Scientist: The target is an SDR family oxidoreductase from Pseudomonadota: MPGAGIYAATKSALLAIMRTLAVECGPRGIRVNAVSPGVILTPMAASALPKDTVNALASRSLLQRNGVPDDISGTVAWLLSDDASYVTGQEIMVDGCFNIGGMRQ

The starting nanobody, numbered sequentially, is: QVQLQESGGGLVQAGGSLRLSCAVSGSISSDSIMGWYRQAPGKQREFVASIDSSGGTSYRDSVKGRFTISRDNAKNTVYLQMNSLKPEDTAVYYCNAALVIGFLIFSGEKYWGQGTQVTVSS

Colleague: All the structures and binding effects here come from computation rather than measurement.

Scientist: How does the candidate S58A/S107Y fare?

Colleague: It ranks worse than the start. Originally, CDR2's Ser58 rests against target Ser73, while CDR3's Ser107 hydrogen-bonds to target Arg31, including backbone to backbone. Both small hydroxyl side chains are replaced, and no reliable binding pose emerges to show which matters.

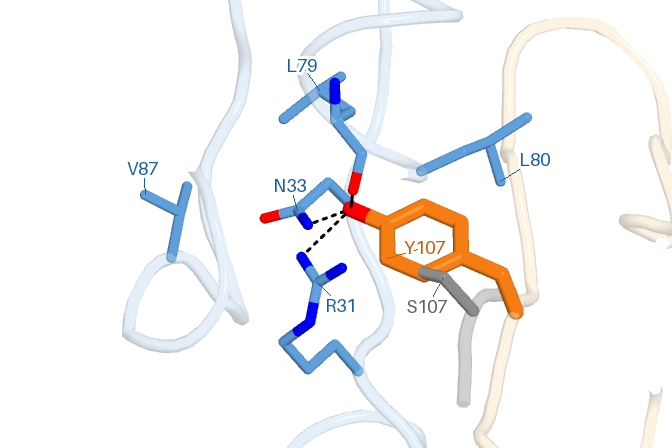
S107Y near target Arg31 and Leu80, with the old side chain gray, the new one orange and target residues blue. Dashes in these pictures mark polar contacts in a single prediction; only those that persist from model to model count as bonds in the text.

Scientist: What about F106Y/G108I in CDR3?

Colleague: It is predicted to bind more weakly, and its placement is uncertain. The binder's Phe106 lies against target Leu21, Ile30 and Val32, a greasy patch that may not welcome a hydroxyl. Isoleucine also restricts the backbone at Gly108, which grazes target Gly29 and Ile30.

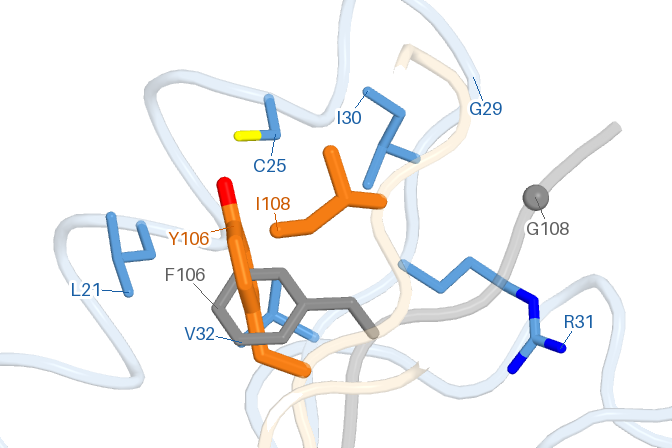
F106Y/G108I with target Leu21, Gly29, Ile30 and Val32.

Scientist: And I105N/K110F, in the same loop?

Colleague: That comes out behind, with no dependable pose. The binder's Ile105 pairs its backbone with target Asn33 and contacts Val35 and Val76, hydrophobic neighbors that probably suit asparagine poorly. Removing Lys110's positive charge near target Arg28 is not enough to compensate.

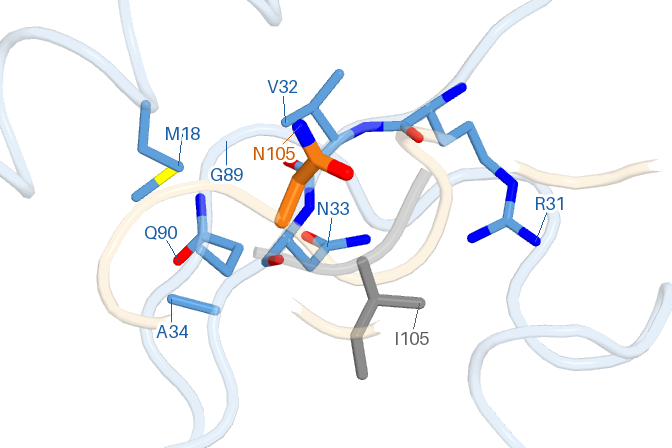
I105N laid onto the earlier design's pose, with target Val32, Asn33 and Ala34.

Scientist: What does A98L/F103E/K110P do?

Colleague: I'd expect a weaker binder. In the original CDR3, Ala98 touches target Leu80, Phe103 makes a backbone hydrogen bond with target Val35, and Lys110 leans on target Ile30. Extra bulk, a negative charge and a rigid proline arrive together, and the model cannot settle on a pose.

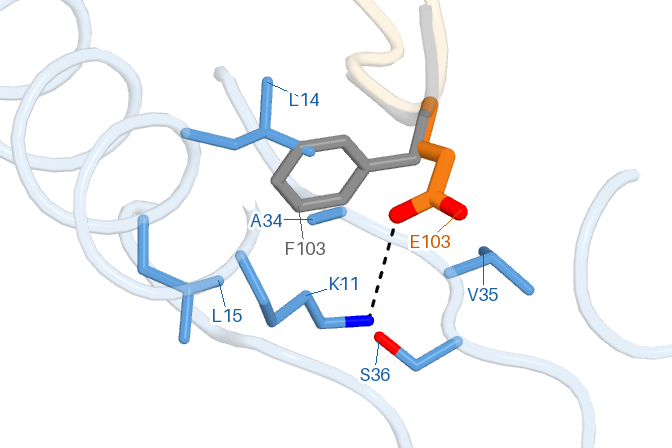
F103E with target Lys11, Leu14 and Val35.

Scientist: Suppose the rings change, with F103H/F106W?

Colleague: The result is inferior by the score, and the docking is doubtful. Histidine could in principle keep the backbone bond to target Val35. Tryptophan might be too large for the patch around target Val32, but neither mutation is isolated.

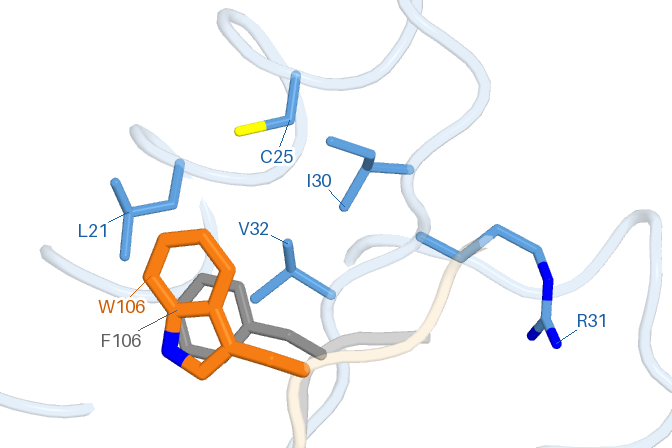
F106W with target Leu21, Ile30 and Val32.

Scientist: How about S50K/L104K/S107K?

Colleague: It ranks below the start, without a trustworthy pose. CDR2's Ser50 only brushes target Ser73 and Ala77, but CDR3's Leu104 sits against target Met18 and Ala34, where burying a charge could be costly. Lysine at 107 might also repel target Arg31.

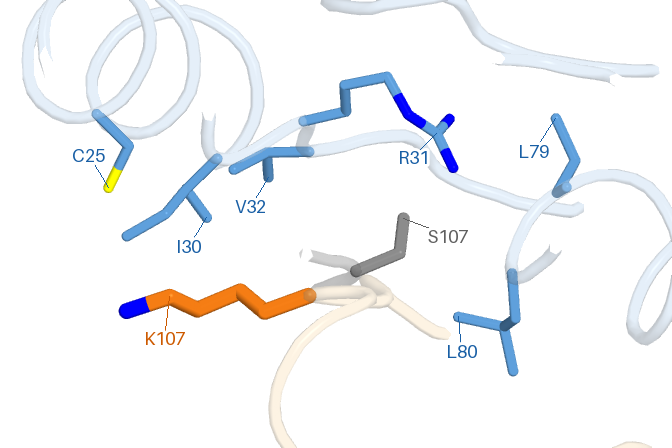
S107K with target Arg31, Leu79 and Leu80.

Scientist: And I33L/I105A?

Colleague: Weaker binding is predicted, with the complex poorly defined. Ile33 in CDR1 and Ile105 in CDR3 both touch target Val76. Reshaping one and shortening the other plausibly leaves that hydrophobic spot less well covered.

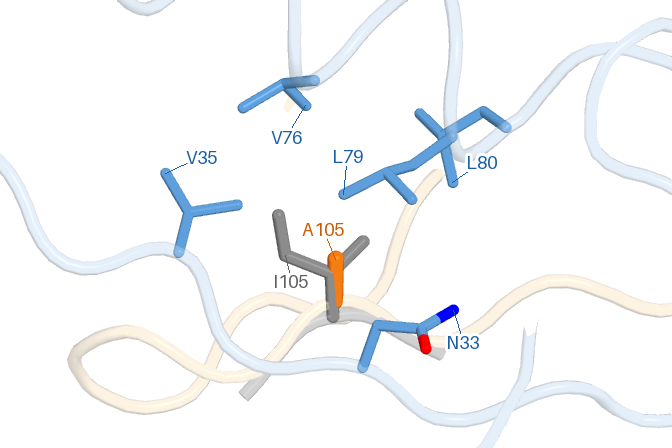
I105A with target Asn33, Val35 and Val76.

Scientist: What happens with S50N/F106L?

Colleague: It ranks about level, so the start remains the best design so far. The binder's Asn50 skims target Ala77 and Leu80. Leu106 keeps the contact with target Val32 but loses Leu21 and Ile30, while framework Arg45 gains a salt bridge to target Asp82. A ring at 106 appears dispensable.

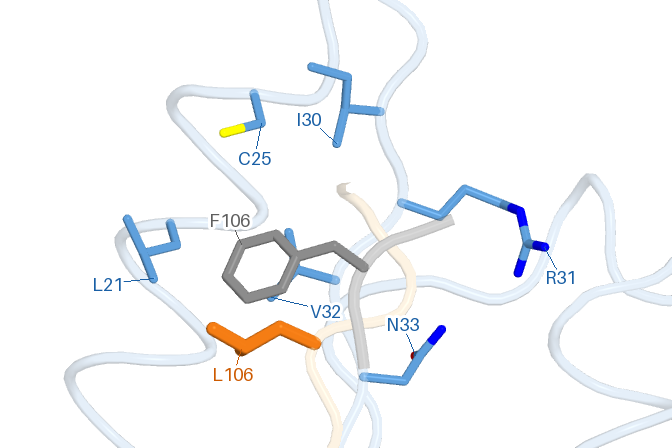
F106L with target Leu21, Ile30 and Val32.

Scientist: Where does T57S/N96D land?

Colleague: Behind the start, with no convincing pose. CDR2's Thr57 hardly reaches target Asp70 and Ser73, and CDR3's Asn96 only grazes target Leu80. Such faint contacts don't explain the loss.

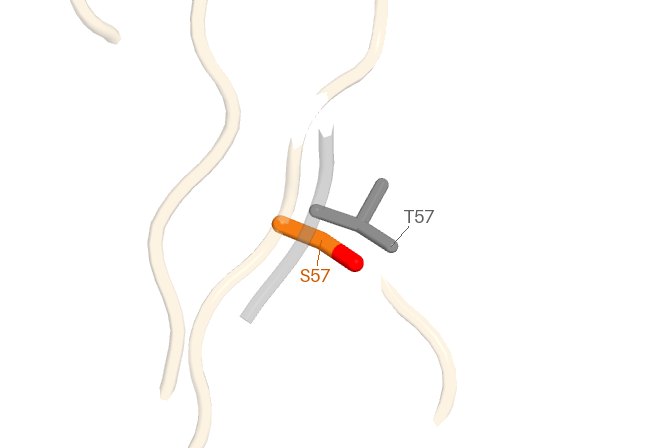
T57S, with no target residue close enough to be drawn.

Scientist: What of F103L/L104Y/G108F?

Colleague: This candidate is expected to be a weaker binder, and its position is unresolved. Tyrosine puts a larger, more polar group where Leu104 meets target Met18 and Ala34, and phenylalanine replaces tiny Gly108 beside target Ile30. Crowding is possible at either site.

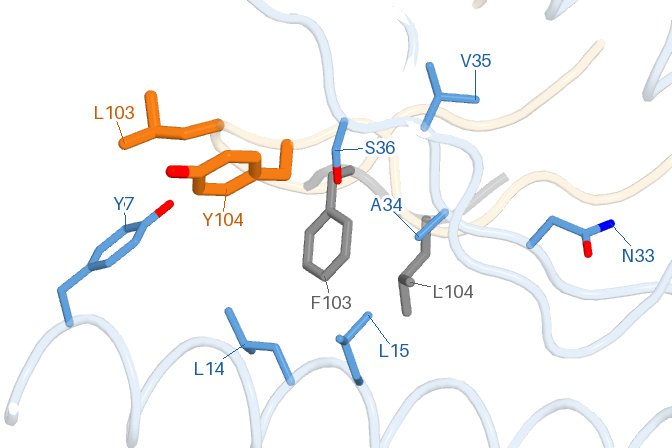
L104Y/F103L laid onto the earlier design's pose, with target Leu14, Ala34 and Val35.

Scientist: And A98L/F103L/K110P?

Colleague: It also ranks worse, lacking a credible pose. With either leucine or glutamate at 103, this combination loses, so charge alone cannot explain it. The shared mutations are suspects: leucine may crowd target Leu80, and proline may distort CDR3.

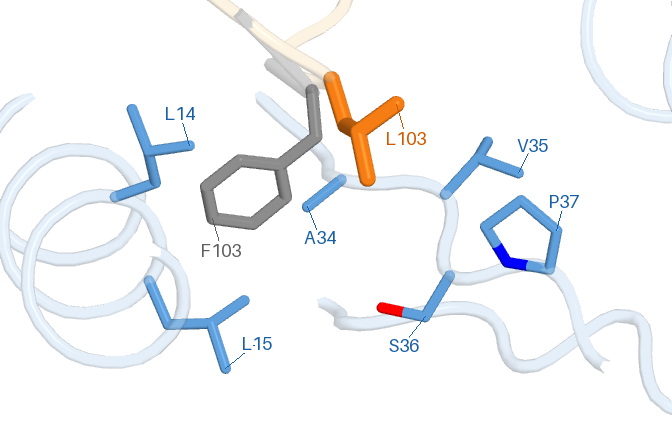
F103L with target Leu14, Leu15 and Val35.

Scientist: How does A98V/L104I/S107T compare?

Colleague: It comes out behind in the prediction, with no firm placement. These CDR3 positions originally meet target Leu80, Met18 and Arg31, respectively. Each new side chain branches next to the backbone, but the contacts don't reveal which, if any, fits badly.

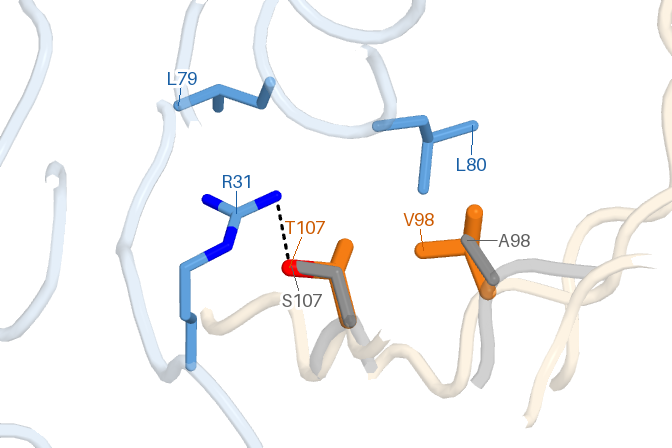
S107T/A98V with target Arg31, Leu79 and Leu80.

Scientist: What about T57S/N96Y/S107L?

Colleague: It is inferior by the score, and again the pose is uncertain. Leucine removes the binder's hydroxyl beside target Arg31, and tyrosine adds bulk near target Leu80. Either could matter, and T57S isn't cleared.

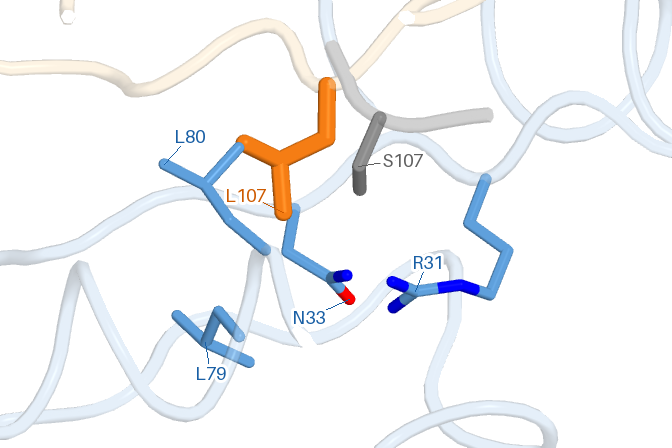
S107L with target Arg31, Asn33 and Leu80.

Scientist: And L104F/I105V?

Colleague: The prediction is weaker binding, with no reliable arrangement. Both CDR3 residues stay hydrophobic, so shape may be the issue. Phenylalanine needs more room by target Met18, while valine has less reach toward target Val35 and Val76.

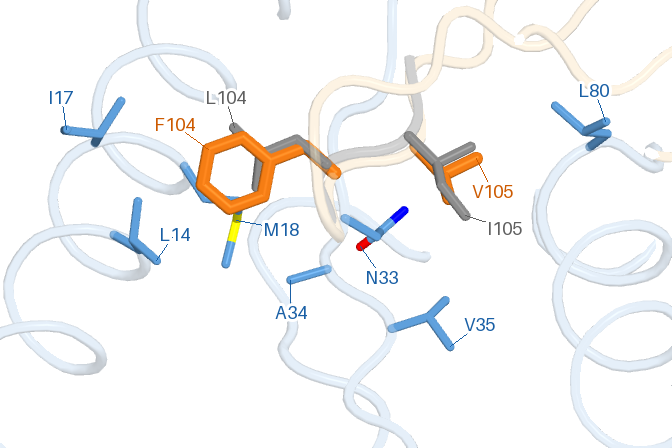
I105V/L104F with target Met18, Asn33 and Val35.

Scientist: What does N96R/F103T do?

Colleague: It ranks far better and becomes the best design so far. Where Asn96 only grazed target Leu80, the longer Arg96 lies against it and hydrogen-bonds to its backbone, despite the like charge of target Arg31 nearby. Thr103 keeps the backbone bond to target Val35, which needs no ring.

Elsewhere, the binder's Arg45 and Lys64 form salt bridges with target Asp82 and Asp70, respectively, and Ser58 hydrogen-bonds to target Ser73, though Ile33 loses target Val76. Arginine's new contacts are a plausible cause, but the two mutations share the credit.

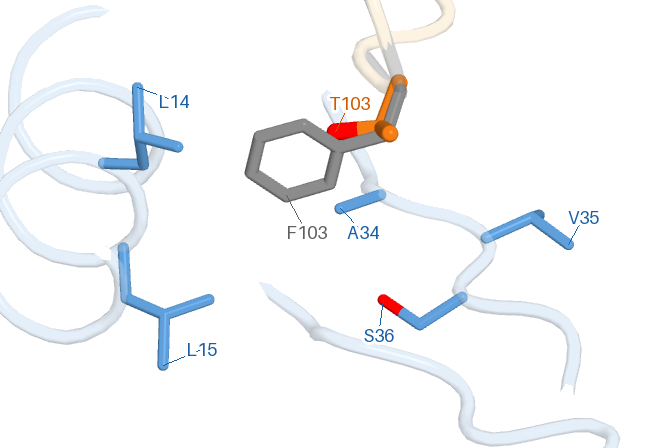
F103T with target Leu14, Ala34 and Val35.

Scientist: Building on that, how is R96E/T103D/Y111L?

Colleague: It falls far behind in the prediction, and the pose becomes unreliable. Glutamate cannot donate Arg96's hydrogen bond to the backbone of target Leu80. Aspartate adds another negative charge near target Val35, and CDR3's Tyr111, which brushes target Ile30, loses its ring.

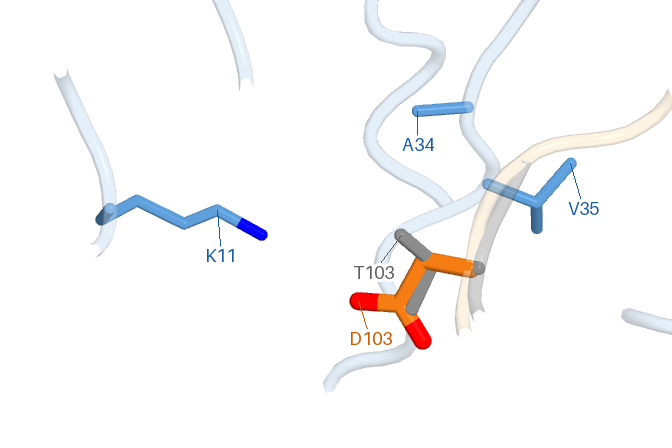
T103D with target Lys11, Ala34 and Val35.

Scientist: And L104I/F106M/S107T on that same design?

Colleague: It is predicted to bind more tightly, making it the best design so far. The binder's Ile104 retains target Met18 but loses Ala34. Met106 holds target Ile30 and Val32, giving up Leu21 and Cys25, which phenylalanine reached. Thr107 preserves the backbone bond to target Arg31.

The slimmer contacts don't explain the gain. L104I and S107T earlier lost alongside A98V, so their effect may depend on the accompanying mutations.

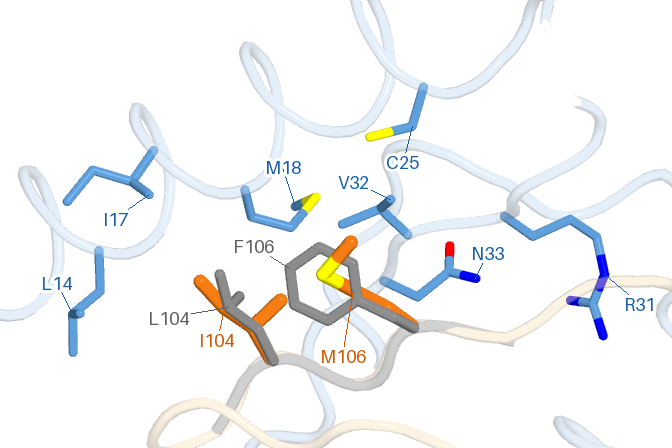
F106M/L104I with target Met18, Cys25 and Val32.

Scientist: From there, what about G108T/Y111F?

Colleague: It ranks far worse. The binder's Gly108 lightly touches target Gly29 and Ile30, whereas Thr108 skims Ile30, Arg31, Val32 and Leu80 without gripping any. Phe111 has no steady contact, losing tyrosine's brush with target Ile30. The loop may need glycine's flexibility or tyrosine's hydroxyl.

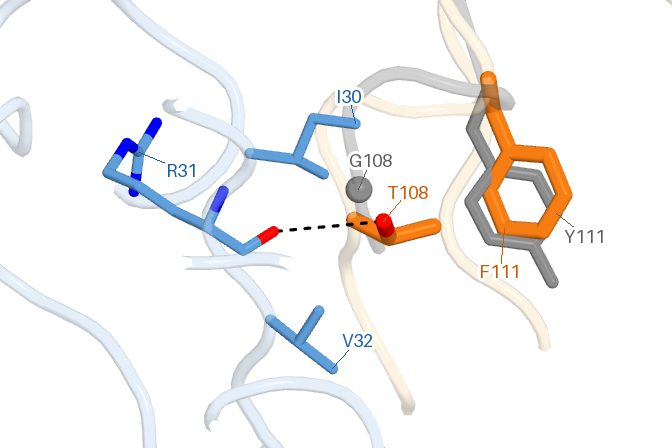
G108T/Y111F, with the old binder laid onto the new pose beside target Ile30, Arg31 and Val32.

Scientist: And S58Y/R96L/E109Q?

Colleague: That is expected to be a much weaker binder, with no dependable pose. Leucine cannot make Arg96's hydrogen bond to target Leu80, and tyrosine may be too long to replace Ser58's bond to target Ser73. Any relief from neutralizing CDR3's Glu109 near target Asp82 seems outweighed.

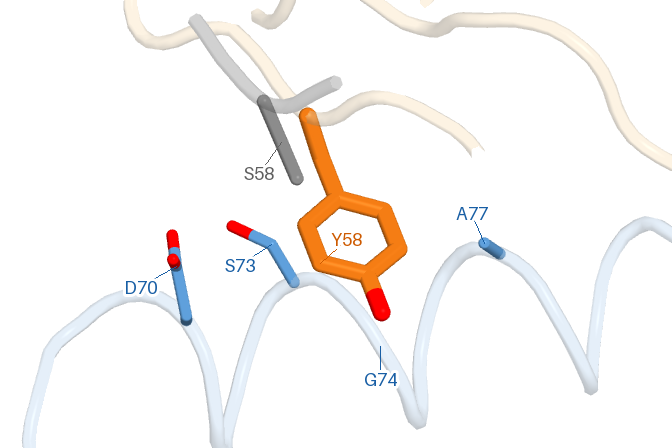
S58Y with target Asp70, Ser73 and Ala77.

Scientist: Which design is best overall?

Colleague: The one carrying N96R/F103T/L104I/F106M/S107T, which ranks far above the start and has a confidently predicted interface: QVQLQESGGGLVQAGGSLRLSCAVSGSISSDSIMGWYRQAPGKQREFVASIDSSGGTSYRDSVKGRFTISRDNAKNTVYLQMNSLKPEDTAVYYCRAALVIGTIIMTGEKYWGQGTQVTVSS

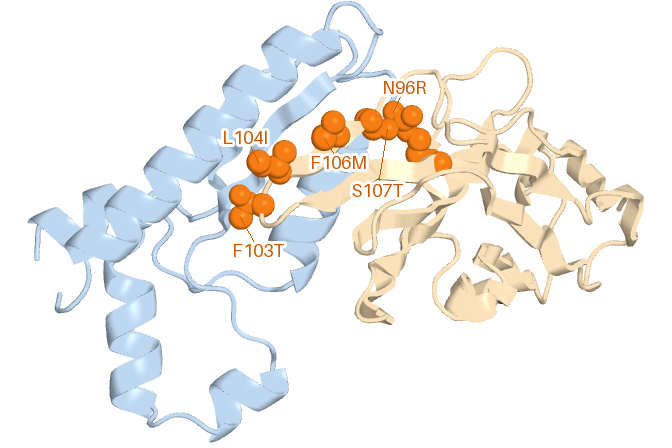
The final complex, with the target pale blue, the binder pale orange and side chains that differ from the start as orange spheres.

Scientist: So what does this target want from a binder?

Colleague: The predictions favor a CDR3 that runs along the target's strand, with binder positions 103, 105 and 107 making backbone hydrogen bonds to Val35, Asn33 and Arg31. Threonine suits 103 and 107. Between them, they favor moderately sized hydrophobic side chains: Ile104 against target Met18, Ile105 against Val35, Val76 and Leu79, and Met106 against Ile30 and Val32.

At target Leu80, they favor a long hydrogen-bond donor, Arg96, beside a small Ala98. Along the target's helix and following loop, the binder's Tyr37 and Phe47 meet Ala77, and Ser58 bonds to Ser73. Framework Lys64, Arg45 and Gln44 answer the target's acidic Asp70, Asp82 and Asp83, respectively.

The predictions disfavor candidates that replace Ile105, Gly108 or Arg96, enlarge Ala98, put acids at 96 or 103, put rings or lysine at 104 or 107, or go larger than phenylalanine at 106. Because every candidate combines mutations, these preferences remain inferences.